The target is the PTS lactose/cellobiose transporter subunit IIA from Erysipelotrichaceae.

Target sequence: MEALENVSFQIISYAGSAKAKCYEALQAVKAGDFEKAELLLKEGQELFIEAHKVHTQLIQKEANNEAVTPTLLLIHAEDQLMNAEISREYLLEIIALQKEVAQLKKEK

Starting nanobody, numbered sequentially along the chain: QVQLQESGGGLVQPGGSLRLSCAASGSTFSDYFMGWYRQPPGKQREWVATIATFGQTFYADSVKGRFAISRDNAKNTVYLQMNDLKPEDTAVYYCNAAEGLVSSWGQGTQVTVSS

Here is the predicted structure of the unmutated complex.
Amino acid sequence: MEALENVSFQIISYAGSAKAKCYEALQAVKAGDFEKAELLLKEGQELFIEAHKVHTQLIQKEANNEAVTPTLLLIHAEDQLMNAEISREYLLEIIALQKEVAQLKKEK
Amino acid sequence: QVQLQESGGGLVQPGGSLRLSCAASGSTFSDYFMGWYRQPPGKQREWVATIATFGQTFYADSVKGRFAISRDNAKNTVYLQMNDLKPEDTAVYYCNAAEGLVSSWGQGTQVTVSS
Repeated sequence: MEALENVSFQIISYAGSAKAKCYEALQAVKAGDFEKAELLLKEGQELFIEAHKVHTQLIQKEANNEAVTPTLLLIHAEDQLMNAEISREYLLEIIALQKEVAQLKKEK
Repeated sequence: QVQLQESGGGLVQPGGSLRLSCAASGSTFSDYFMGWYRQPPGKQREWVATIATFGQTFYADSVKGRFAISRDNAKNTVYLQMNDLKPEDTAVYYCNAAEGLVSSWGQGTQVTVSS
């Protein structure tokens, strides 16, 4: 129970931090600072990787007969991981569009 | 409930290559984190690689640079390309589909790397 709680908080923390970095990157793009945006996206990706590593450890435990009983906290952690993944994907598309708009404005 | 079926295992010499496939049925494939795990003789099942729903990939250190996971959502299939195979890669390889806290496993496919 305590180990499962720690794993759940780790996922929430890493996923939340990854999403925050992606939103910061979007703000940097809006300000025209594409170099800062790329650095923030890389930092966000590294945090997202850490969240996935923790999740993979749970799957490995189940495969080795260390059954995991779902708790509301663990279900919430899984929702945050998926939310961060989807948010990152949409933010990458928005950033690509913002870069294209910036380029078109330069060609006026 | 998703059903998984692995294929592509076999006997290969060190340095050789194999491509494993895992076909999924009975559920919406695109919502799953797909992964490969392996169980070496006499050892516990261990993680090898994962591909997230939007295609981001993660690898165990022991296979990084040699193995590549990919997915084809149109065919409901995940692949594991295994290159530069070594005797320590000998194991039963299992496909895993994870949706939230619920995961499903295939029956496994044997990979043997020996001279």

All structures and binding outcomes here are computed estimates, and none has been measured.

The first trial makes the mutation G100S in the binder's CDR3, and the predicted grip on the target loosens. The glycine only grazes target H55 and E78. Room may be limited there, but the variant has no reliable pose to show why.

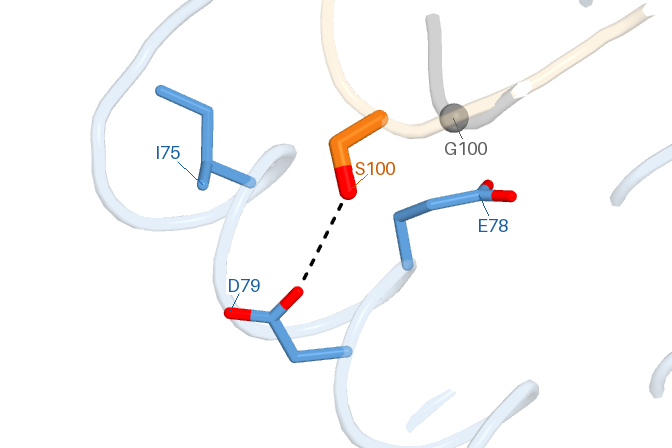
G100S beside target I75, E78 and D79, with the old residue in gray, the new one in orange and the target's in blue. The close-ups each come from a single predicted structure, whose polar contacts are dashed; only those that persist from model to model count as bonds in the text.

With L101R in place, the target is predicted to be engaged worse than by the parent, the best design so far. The CDR3 leucine rests on target P70, L74 and I75. The variant's placement is uncertain, but a charge plausibly suits this nonpolar patch poorly.

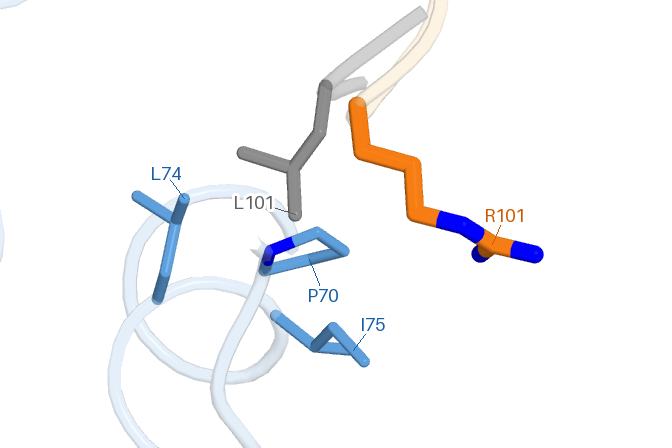
L101R with target P70, L74 and I75.

For the binder carrying F33Y, A52E and G100D, one mutation in each CDR, the computed association is disfavored. In the parent, F33 lies against target H52, L81, M82 and E85, and A52 also meets E85. The new carboxylates may be repelled by target E85 and E78, though no dependable pose confirms this.

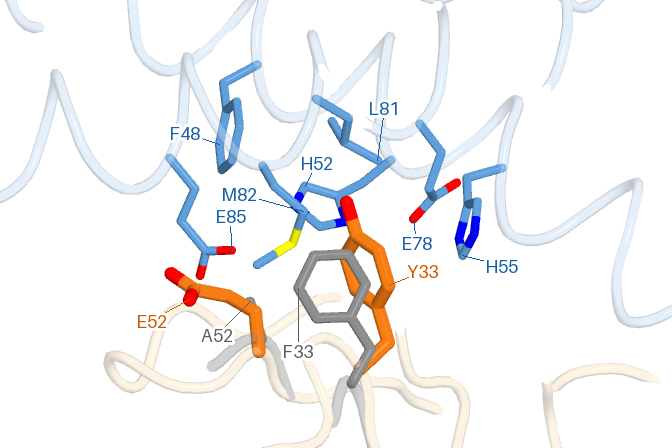
F33Y and A52E laid onto the parent's pose, with target H52, L81, M82 and E85.

With N96R, at the base of CDR3, the binder is expected to hold the target less firmly. The asparagine just brushes target I59. A long, charged side chain may fit badly there, but the variant cannot be placed reliably.

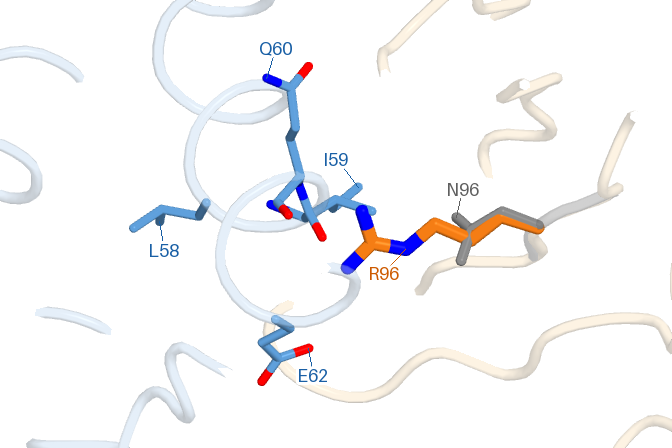
N96R laid onto the parent's pose, with target L58, I59, Q60 and E62.

Q56M, in CDR2, seems to enhance predicted affinity. Methionine keeps glutamine's contact with target F48 and also reaches R88, suggesting that a flexible nonpolar chain suits the aromatic ring and the arginine's aliphatic stem. Elsewhere, binder G100 gains a backbone hydrogen bond to target H55, while L101 loses target I75. This variant becomes the parent.

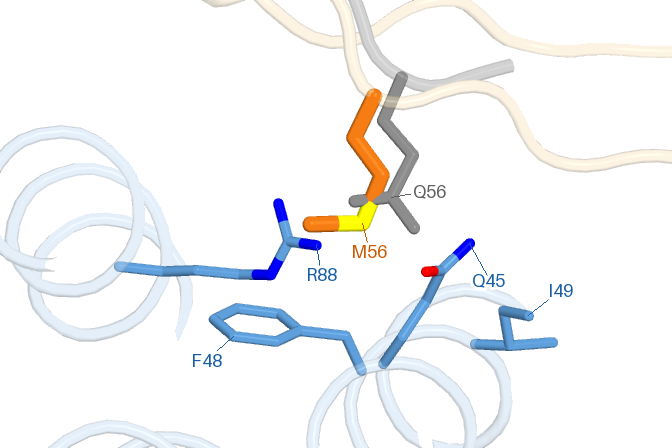
Q56M with target Q45, F48, I49 and R88.

The modelled grip of the CDR2 variant T50L, A52G and F58L loosens. L50 settles against target H52, G52 stays marginal to target E85, and L58 keeps phenylalanine's partners, target I49 and H52. Binder M56 trades target R88 for H52, and the G100 hydrogen bond disappears. These losses may matter, but no single mutation can be blamed.

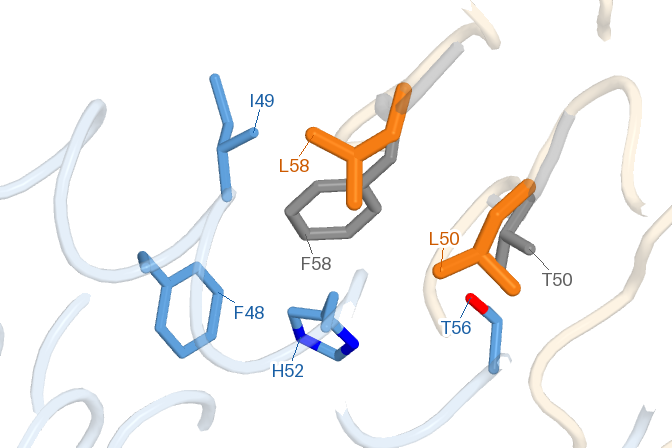
F58L and T50L with target F48, I49, H52 and T56.

With A52N in place, the target is predicted to be engaged about as well as by the parent, which is retained. The asparagine forms a hydrogen bond to target E85, but neighboring binder T53 loses its bonds to that carboxylate, so gain and loss may cancel.

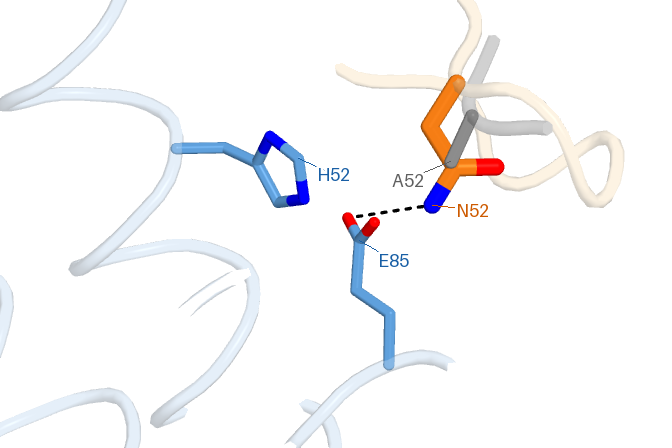
A52N with target H52 and E85.

For the binder carrying F54I, G100Y and L101I, the computed association is disfavored. Y100 lies against target I75 and E78 and hydrogen bonds to D79, in place of glycine's bond to target H55. I54 keeps target E89 but gives up E85 and I86, and I101 loses target E78. The losses apparently outweigh the additions.

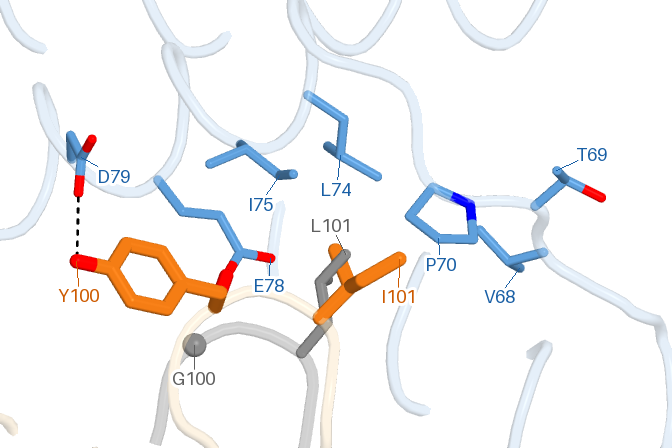
L101I and G100Y with target P70, L74, I75, E78 and D79.

With F33M, M56E and F58I, the binder is expected to hold the target more firmly. E56 leaves target F48 but forms a salt bridge with R88 and a hydrogen bond to Q45. I58 adds target K53 to I49 and H52, while M33 shifts from target M82 and E85 toward H55. Charge pairing may contribute, although the trial does not isolate it. All three mutations are carried forward.

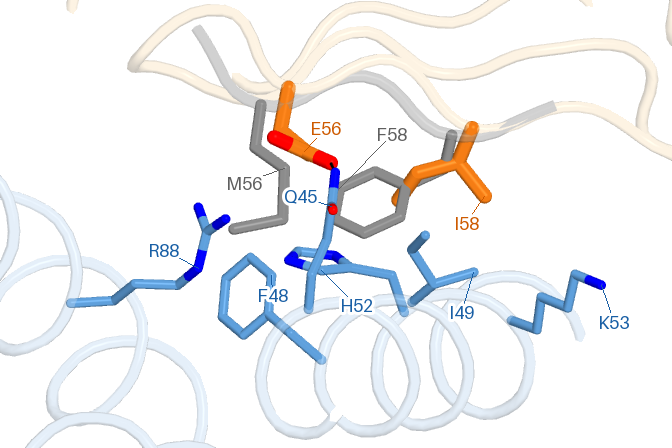
M56E and F58I with target Q45, F48, I49, H52, K53 and R88.

A52N, tried on this new parent, seems to enhance predicted affinity and is kept. The asparagine now touches and hydrogen bonds to target H52 rather than E85. Binder F54 and E56 also adjust, gaining target R88 and I49 respectively but losing I86 and the Q45 bond. The mutation's value thus depends on its surroundings, perhaps because removing the rings at binder positions 33 and 58 opens access to the histidine.

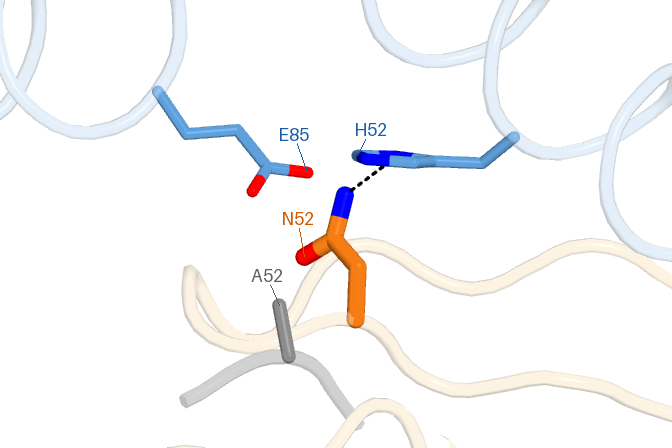
A52N with target H52 and E85.

The modelled grip of the variant with M33H, F54L, E56M and E99R tightens. H33 keeps target H55 and hydrogen bonds to E85, as binder T53 now does too. L54 spans target F48, E85, R88 and E89, and M56 gives up the salt bridge while nestling among target Q45, F48, I49 and R88. R99, in CDR3, only skims target M82. Binder T50 and the R45 backbone gain hydrogen bonds to target T56 and Q60, though N52 loses its bond to target H52. Broader packing and polar partners for E85 may share the credit, and all four mutations pass into the parent.

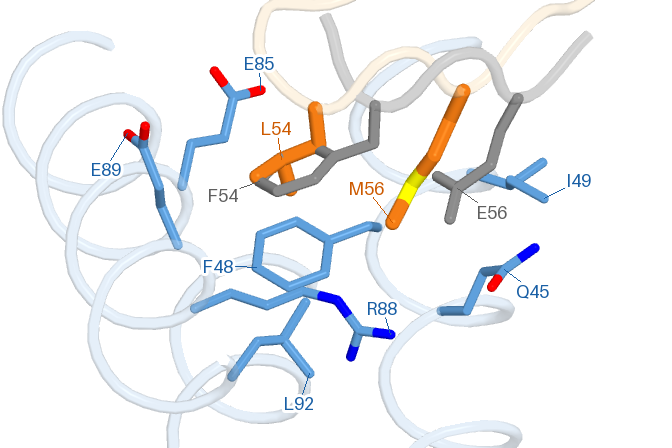
E56M and F54L with target Q45, F48, I49, E85, R88 and E89.

With H33Q, N52K and L54M in place, the target is predicted to be engaged far worse than by the parent. K52 forms a salt bridge with target E85, but Q33 makes only glancing contacts and M54 retains only target E89. The bonds from binder T50 and R45 to target T56 and Q60 also vanish. One ion pair apparently cannot repay such widespread losses.

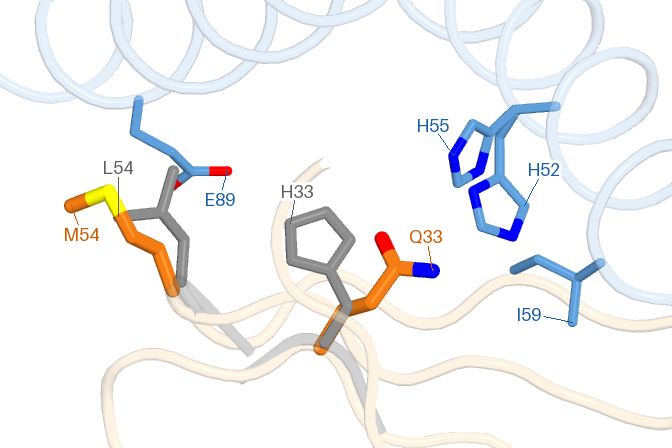
L54M and H33Q, with the parent laid onto the new pose, beside target H52, H55, I59 and E89.

For the binder carrying H33R, N52Q and I58H, the computed association is strongly disfavored. R33 pairs with target E78 at the expense of H55 and E85. Q52 hydrogen bonds to target H52, and H58 moves from target K53 toward F48 and I49. The same T50 and R45 bonds are lost, suggesting that the larger side chains disturb the binder's seating.

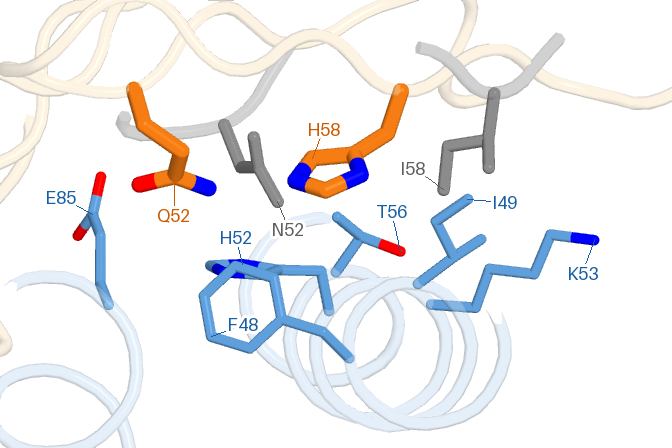
I58H and N52Q with target F48, I49, H52, K53 and E85.

With N52A, T53V, L101Y and S103V, the binder is expected to hold the target far less firmly. The valines lack the hydroxyls that bond T53 to target E85 and S103 to target E62. A52 scarcely reaches target H52, Y101 keeps only target P70, and binder H33 switches from target E85 to E78. Both polar and nonpolar losses probably contribute.

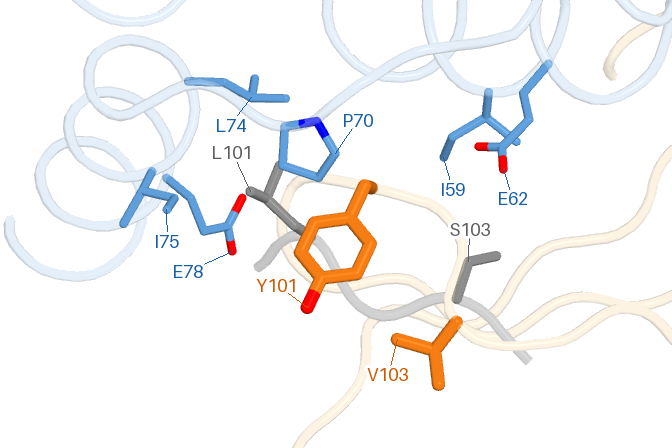
L101Y and S103V with target E62, P70, L74, I75 and E78.

T53Y alone seems to diminish predicted affinity greatly. The ring lies against target M82 and E85, but threonine's hydrogen bond to E85 is lost, as is that of binder H33. Although binder N52 picks up a bond to this carboxylate, the site appears to need a small, well-placed donor at position 53.

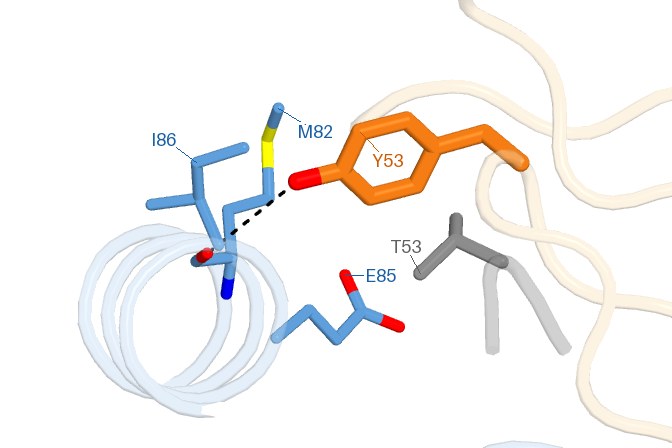
T53Y with target M82, E85 and I86.

The modelled grip of the V102L variant neither tightens nor loosens appreciably. Neither side chain makes lasting contact with the target from this CDR3 position, and the parent stays.

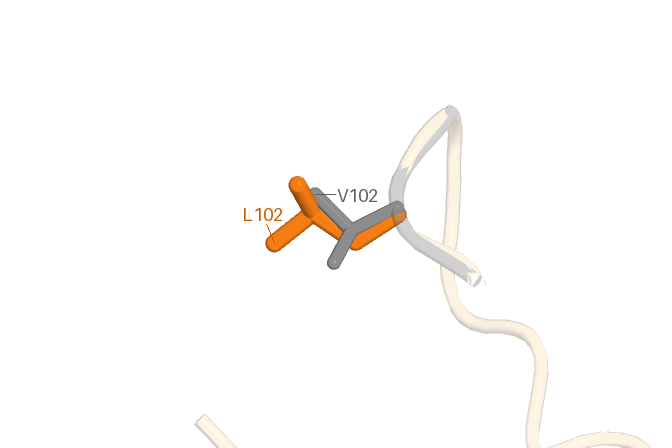
V102L, with no target residue close enough to be drawn.

With L101I in place, the target is predicted to be engaged about as well as by the parent. Isoleucine loses target E78 but still covers P70, L74 and I75, which suggests that the nonpolar contacts matter most here. The mutation is not adopted.

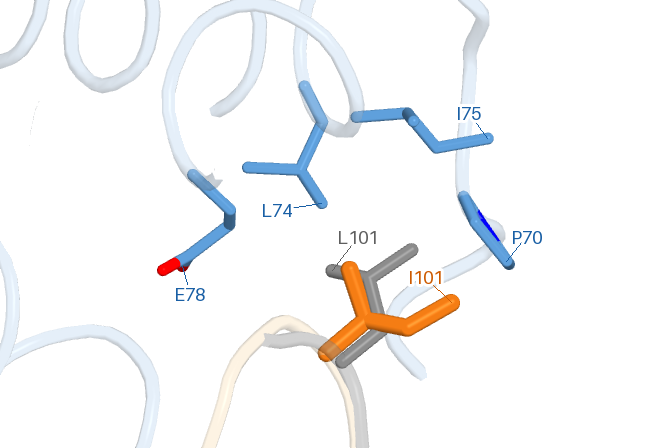
L101I with target P70, L74, I75 and E78.

The best design overall differs from the start by F33H, A52N, F54L, Q56M, F58I and E99R. Its interface is confidently modelled, and its predicted binding is far better than that of the starting nanobody.

Final sequence: QVQLQESGGGLVQPGGSLRLSCAASGSTFSDYHMGWYRQPPGKQREWVATINTLGMTIYADSVKGRFAISRDNAKNTVYLQMNDLKPEDTAVYYCNAARGLVSSWGQGTQVTVSS

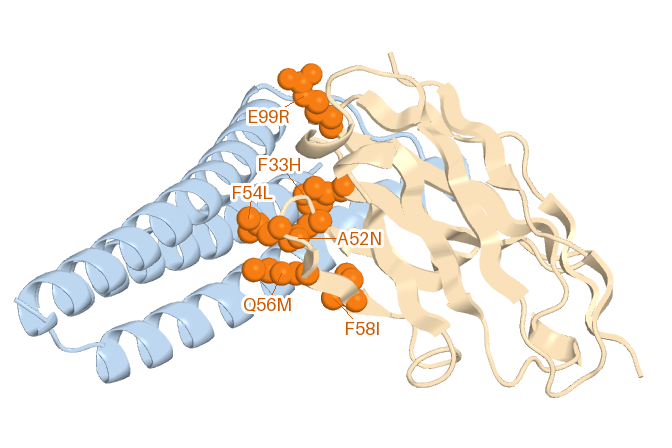
The final complex, with the target in pale blue, the binder in pale orange and the side chains that differ from the start as orange spheres.

For this target, the predictions favor compact hydrogen bonding residues flanked by aliphatic ones. Binder H33 and T53 serve target E85, T50 and N52 meet target H52, and S103 bonds to target E62. Binder L54, M56 and I58 cover the helical surface around target F48, K53 and R88, while leucine or isoleucine at 101 suits the patch at target P70, L74 and I75. The unchanged framework residues Y37, Q44, R45, W47 and W105 line the target helix from T56 to N64. Several of these preferences rest on mutations made together.

The predictions disfavor tyrosine at binder position 53 and arginine at 96 or 101, and no variant that replaces G100 matches its parent. They also disfavor combinations that put long, charged residues at 33 or 52, gaining a salt bridge while giving up established hydrogen bonds and packing.